User: A methionine sits in a loop on this target, an archaeal glutaredoxin domain-containing protein. How does a nanobody fit around it?

Target: MTAKSSEMKSTHAPSVKMYSTPSCVYCNMAKSFFKRNNVKFEEADVASDLKAREEMFRKSGQMGVPVIDVGGKIVIGFDERTLRTLLHLK

Starting nanobody: QVQLQESGGGLVQAGGSLRLSCAASGTTISNRDAGWYRQAPGKERELVAGIYTDGGTAYADSVKGRFTISRDNAKNTVYLQMNSLKPEDTAVYYCAVSREEGVFSRDDVAYWGQGTQVTVSS

Model: That residue is the target's Met63, and the binder's Asp33, Leu47 and Tyr52 gather around it. On one side, the binder's CDR2 faces a target helix bearing Arg53 and Phe57. On the other, CDR3 reaches the target's Val65 loop. Numbering is sequential along each chain, with no antibody scheme. Every structure and binding effect here is computed rather than measured.

User: Each trial edits the best binder so far, the parent. What does I51L/Y52R/D54N/Y59W do in CDR2?

Model: It is predicted to impair binding severely, and no reliable pose emerges. In the parent, Tyr52 lies against the target's Arg53 and Met63, while Asp54 forms a salt bridge with Arg53. The edits remove that negative charge and add a positive one, which plausibly repels the arginine, though none is tested alone here.

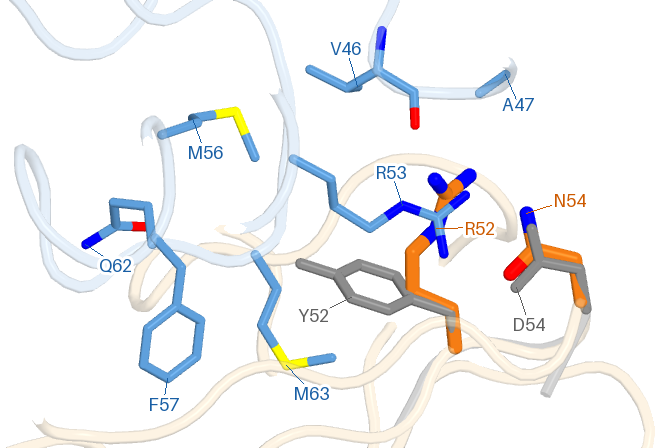
Y52R and D54N, laid onto the parent's pose near the target's Arg53 and Met63, with old side chains gray, new ones orange and target residues blue. Each close-up shows one of several predicted models, with close polar atoms joined by dashes; a bond that most other predictions lack is treated as absent in the text.

User: What about G56H, also in CDR2?

Model: Predicted binding is essentially unchanged, so the parent stays. Glycine only grazes the target's Arg53, whereas histidine reaches its Leu50. That gain may be offset by the loss of the binder's Lys64 salt bridge to the target's Glu54, and of the backbone hydrogen bond from the binder's Phe104 to the target's Val65.

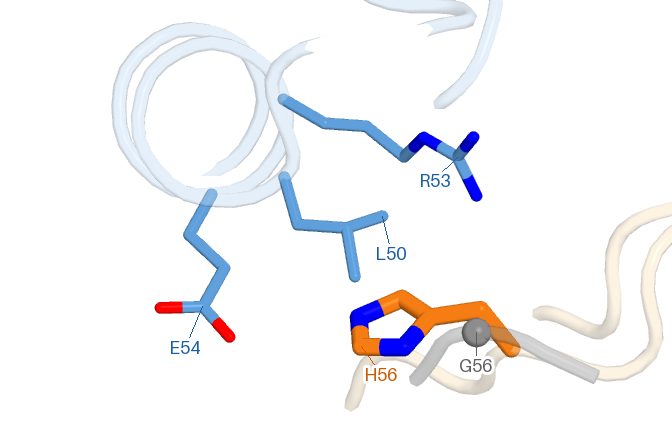
G56H beside the target's Leu50, Arg53 and Glu54.

User: And D54G by itself?

Model: This edit is predicted to impair binding, leaving the pose uncertain. Glycine cannot pair with the target's Arg53, so the salt bridge probably matters, although added loop flexibility could also contribute.

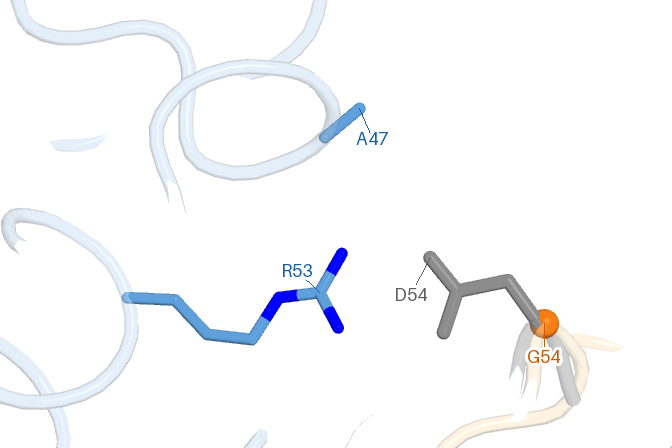
D54G, laid onto the parent's pose near the target's Ala47 and Arg53.

User: How does A34V fare in CDR1?

Model: A large impairment of binding is predicted, with no dependable pose. Ala34 only brushes the target's Met63, so contacts explain little. A branched valine might disturb the nanobody's own packing.

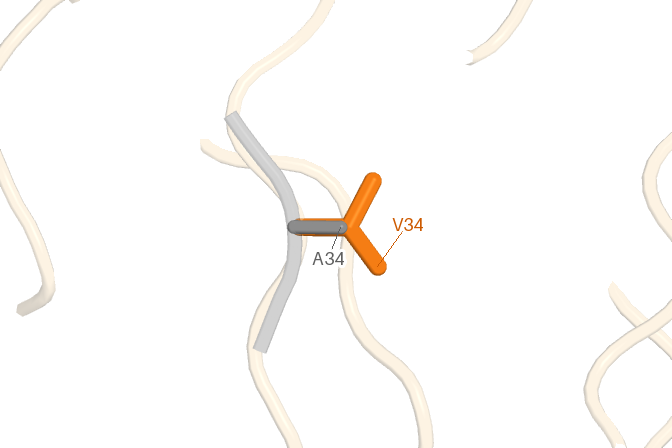
A34V, laid onto the parent's pose, with no target residue close enough to draw.

User: What happens with I29V/A58Y/F104Y/R106P, spread over all three CDRs?

Model: The set is predicted to impair binding, and the complex cannot be placed with confidence. The parent's Ile29 has no lasting target contact, but its Ala58 meets the target's Phe57, its Phe104 sits among the target's Thr21, Val46 and Arg53, and its Arg106 rests against the target's Ile76 and Gly77. Extra bulk or a backbone stiffened by proline could be responsible.

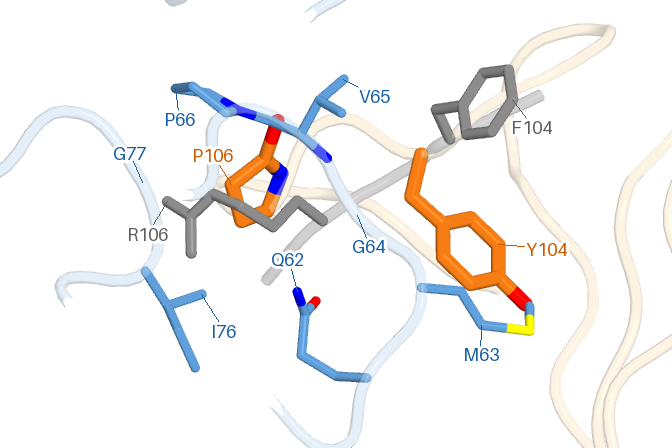
F104Y and R106P with the target's Gln62 to Pro66, Ile76 and Gly77.

User: What does D108Y do in CDR3?

Model: It is predicted to improve binding and is carried into the new parent. Neither side chain touches the target consistently, although the binder's Phe104 gains contact with the target's Met56. Trading a charge for an aromatic ring may act indirectly, by changing how CDR3 settles.

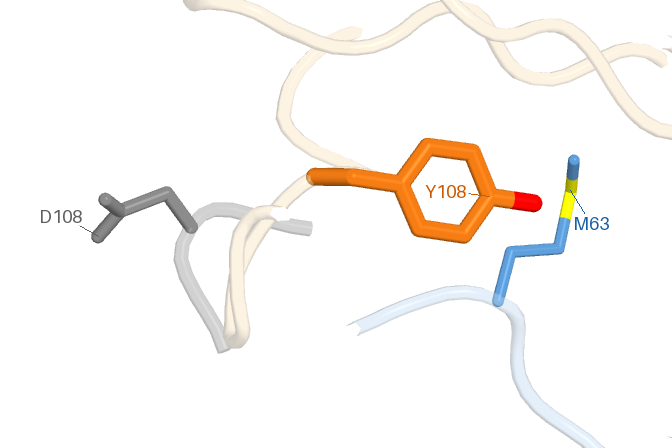
D108Y near the target's Met63, with the old binder laid onto the new pose.

User: And V103W, in the same loop?

Model: The prediction is that it impairs binding, so it is dropped. Valine has no stable target contact, while tryptophan reaches the target's Val46, Arg53 and Val65. Meanwhile, the binder's Phe104 loses the target's Val46, Arg53 and Met56. The neighboring rings seem to compete for one surface, with no net benefit in this setting.

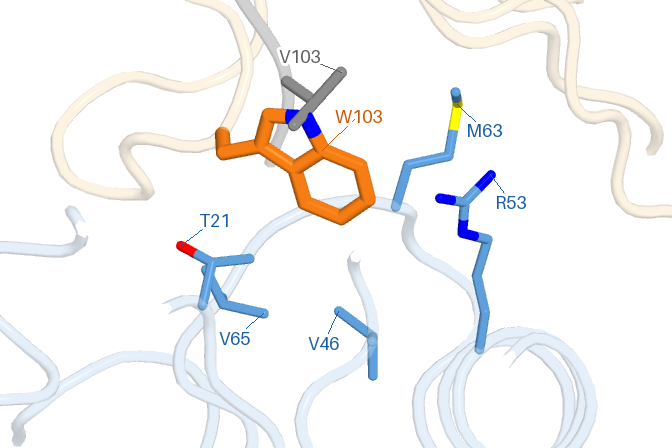
V103W among the target's Thr21, Val46, Arg53, Met63 and Val65.

User: How about D33L/G35A/Y52T/A58G, across CDR1 and CDR2?

Model: These edits are predicted to impair binding sharply, and no convincing pose results. The parent's Asp33 and Tyr52 contact the target's Met63, with Gly35 at its edge, and Ala58 meets the target's Phe57. Shrinking positions 52 and 58 may uncover these hydrophobic side chains, but the CDR1 edits could be as costly.

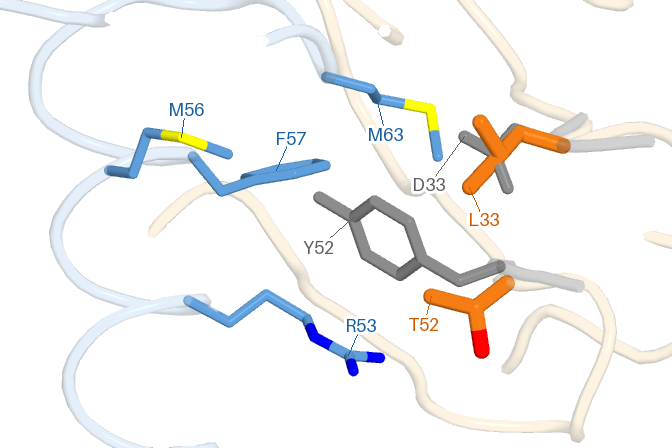
Y52T and D33L, laid onto the parent's pose by the target's Arg53, Met56, Phe57 and Met63.

User: What comes of A34T/D54E/G56V/F104I?

Model: Predicted binding is heavily impaired, with the pose unresolved. Glutamate keeps the charge that pairs with the target's Arg53 but changes its reach. Isoleucine replaces a ring nestled against the target's Val46, Met56 and Val65, and position 34 again receives a branched residue. Their effects cannot be separated.

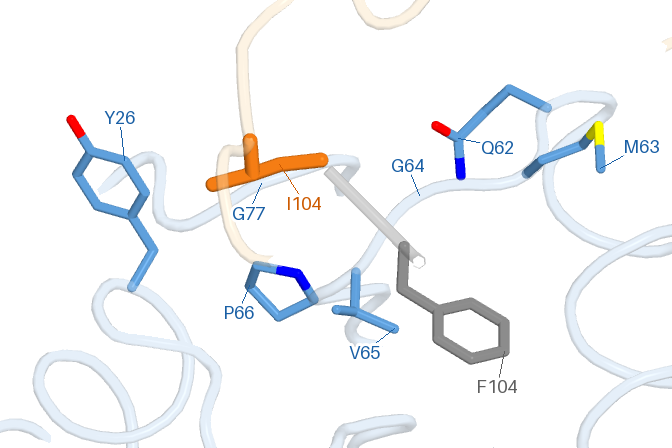
F104I, laid onto the parent's pose near the target's Tyr26, Gln62 to Pro66 and Gly77.

User: And D54G/A58L/Y59D/F104L?

Model: This combination is predicted to impair binding greatly. The pose shifts and the salt bridge to the target's Arg53 disappears, while the binder's Asp59 makes no lasting contact. Its Leu58 does reach the target's Arg53, Phe57 and Met63, and Leu104 trades phenylalanine's broad footprint for the target's Met63 and Gly64 backbone. D54G is a likely contributor, given its result alone.

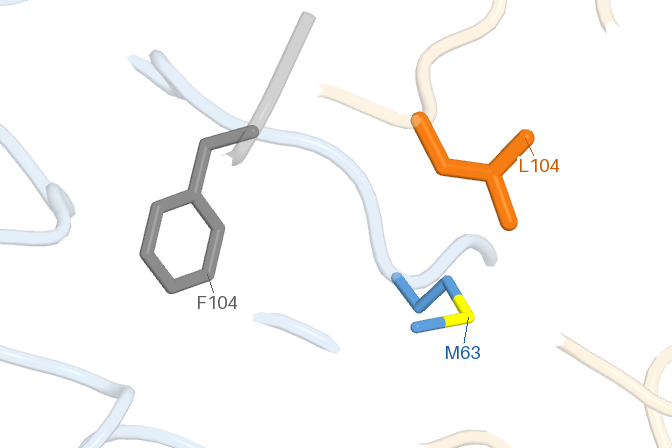
F104L near the target's Met63, with the old binder laid onto the new pose.

User: What does Y59L do alone in CDR2?

Model: It is predicted to impair binding. Tyrosine and leucine both just skim the target's Phe57, so the contacts do not account for the difference.

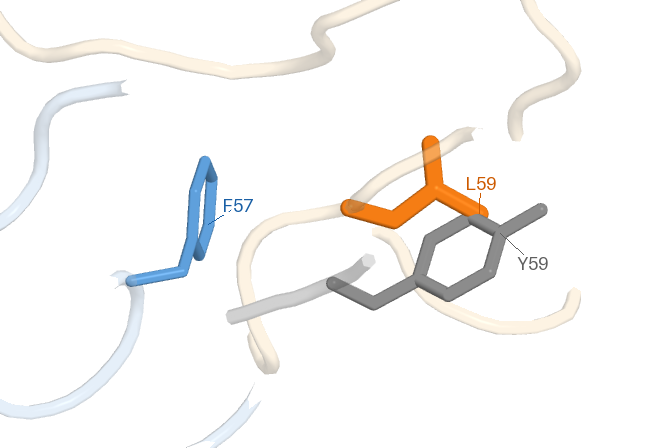
Y59L beside the target's Phe57.

User: What about D54T/F104A/S105E/R106N?

Model: The predictions show binding severely impaired, with no trustworthy pose. Threonine cannot form the salt bridge to the target's Arg53, and alanine removes most of the hydrophobic bulk at the binder's position 104. Positions 105 and 106, at the fringe of the target's Val65, also become more negative overall. Any of these could contribute.

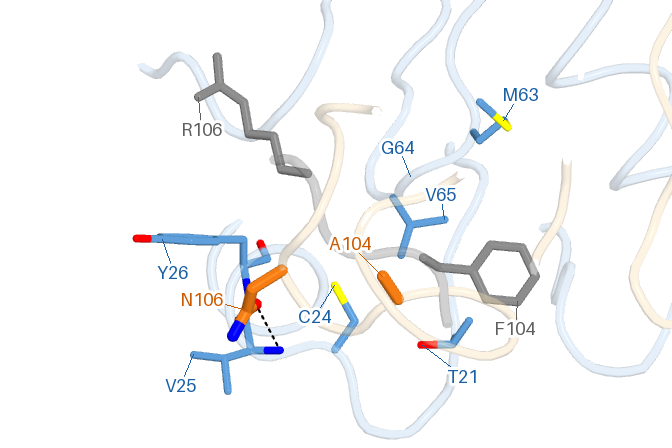
F104A and R106N with the target's Thr21, Cys24 to Tyr26 and Met63 to Val65.

User: How does G56H/A58I/Y59T/V103W fare?

Model: Together these are predicted to improve binding, and all join the parent. In a shifted pose, the binder's His56 lies along the target's Leu50 and Arg53 and hydrogen-bonds to its Glu54. Ile58 bridges the target's hydrophobic Phe57 and Met63, while Thr59 stays peripheral. The binder's Trp103 takes over the target's Thr21 and Val46 from Phe104 and pairs backbones with the target's Val65. Neither G56H nor V103W helps alone, so the gain may depend on the combination.

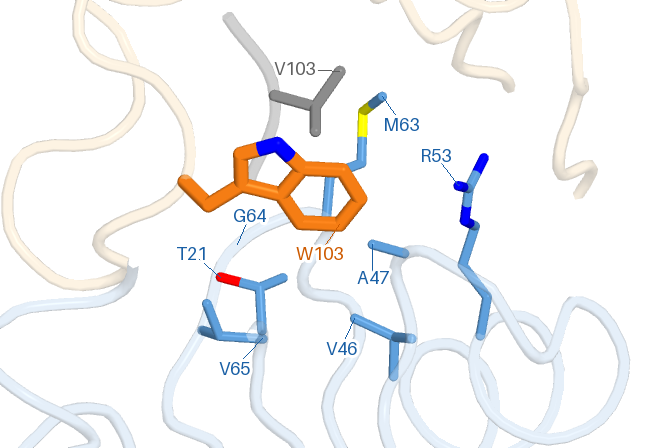
V103W among the target's Thr21, Val46, Ala47 and Val65, with the old binder laid onto the new pose.

User: What follows from H56G/I58D/F104Y/S105F?

Model: They are predicted to impair binding by a wide margin. Gly56 gives up the hydrogen bond to the target's Glu54, and Asp58 puts a charge against the target's Phe57 while losing its Met63. The parent's Ser105 hydrogen-bonds to the target backbone at Val65, Pro66 and Gly77; phenylalanine instead just leans on Ile76 and Gly77. Either ring at position 104 meets the target's Tyr26, so the other edits seem likelier causes.

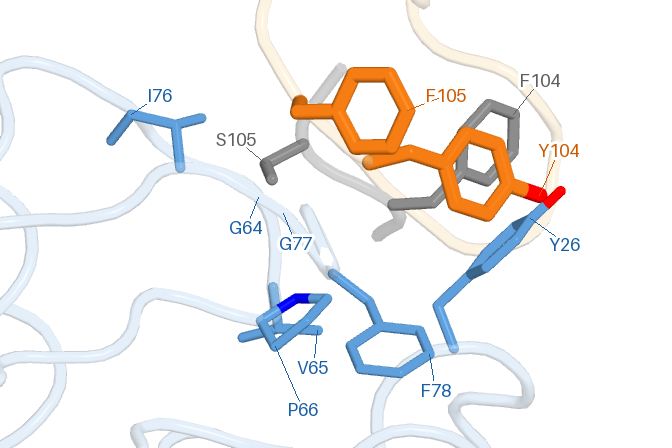
S105F and F104Y with the target's Tyr26, Gly64 to Pro66 and Ile76 to Phe78.

User: And F104L on its own?

Model: Here the edit is predicted to improve binding, and it is kept. The pose shifts as leucine leaves the target's Tyr26 to contact its Val65, with a backbone hydrogen bond to its Thr21. The binder's Trp103 moves onto the target's Met63, Ser105 hydrogen-bonds to the target's Ser23, and Tyr108 gains the target's Gln62. A smaller residue may fit better beside tryptophan, which the earlier F104L combination lacks.

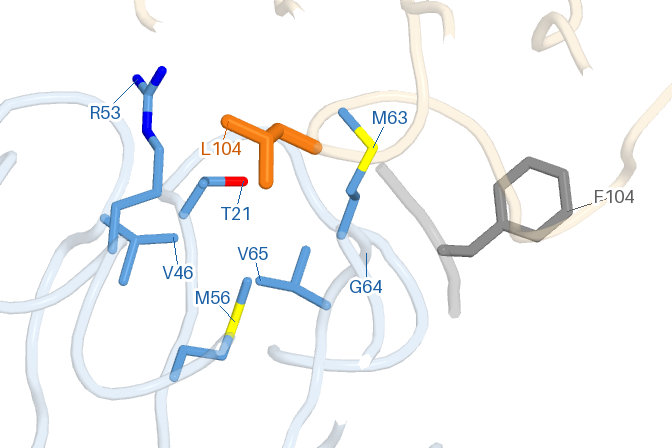
F104L among the target's Thr21, Val46, Met63 and Val65, with the old binder laid onto the new pose.

User: What does T59V do in CDR2?

Model: Predicted binding stays about level, and the parent keeps threonine. These similarly shaped residues both graze the target's Phe57, suggesting that the hydroxyl matters little. The binder's Tyr108 loses contact with the target's Pro66 at no evident cost.

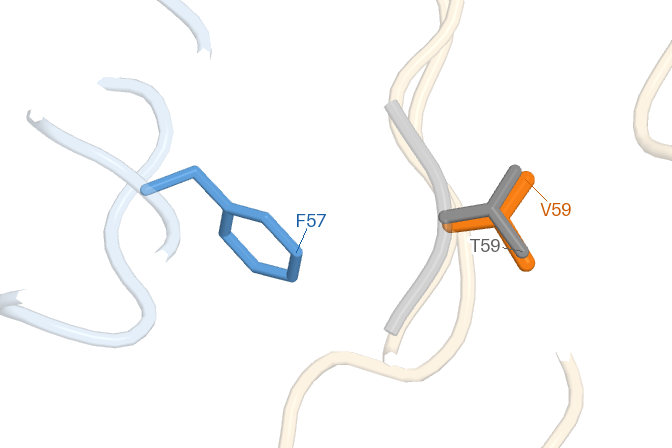
T59V beside the target's Phe57.

User: Which design comes out best?

Model: The one carrying G56H/A58I/Y59T/V103W/F104L/D108Y. It is predicted to improve binding greatly over the start, with a confidently modelled interface.

Final nanobody: QVQLQESGGGLVQAGGSLRLSCAASGTTISNRDAGWYRQAPGKERELVAGIYTDGHTITADSVKGRFTISRDNAKNTVYLQMNSLKPEDTAVYYCAVSREEGWLSRDYVAYWGQGTQVTVSS

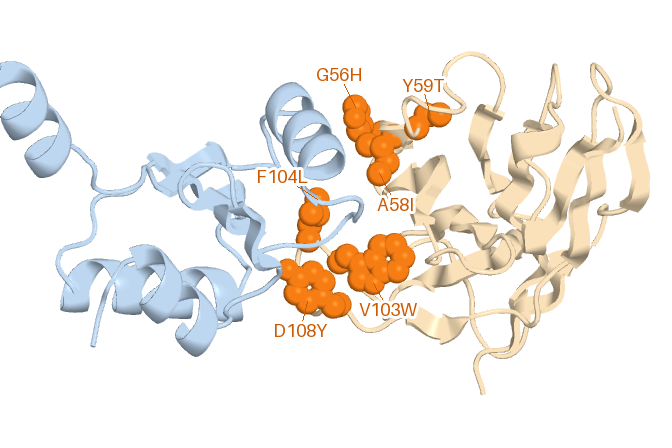
The final complex, with the target pale blue, the binder pale orange and side chains that differ from the start as orange spheres.

User: So what does this target want from a binder?

Model: The predictions favor hydrophobic cover for the target's Met63 and Phe57. The binder's Leu47 and Ile58 touch both, while Tyr52 and Trp103 close around the methionine. Along the target helix, they favor polar partners: the binder's Asp54 for Arg53 and His56 for Glu54.

In CDR3, they favor a large aromatic at 103, pairing backbones with the target's Val65, beside a smaller leucine at 104 and a hydrogen-bonding serine at 105. The binder's Tyr108 ends up spread over the target's Gln62, Gly64 to Pro66, Ile76 and Gly77, hydrogen-bonding to the backbone there.

They disfavor losing the binder's Asp54, branching at 34 and leucine at 59. A charge at 58 and bulk at 105 also look unfavorable, though both appear only in combinations. Trp103 is favored only alongside other edits, so it is best judged together with them.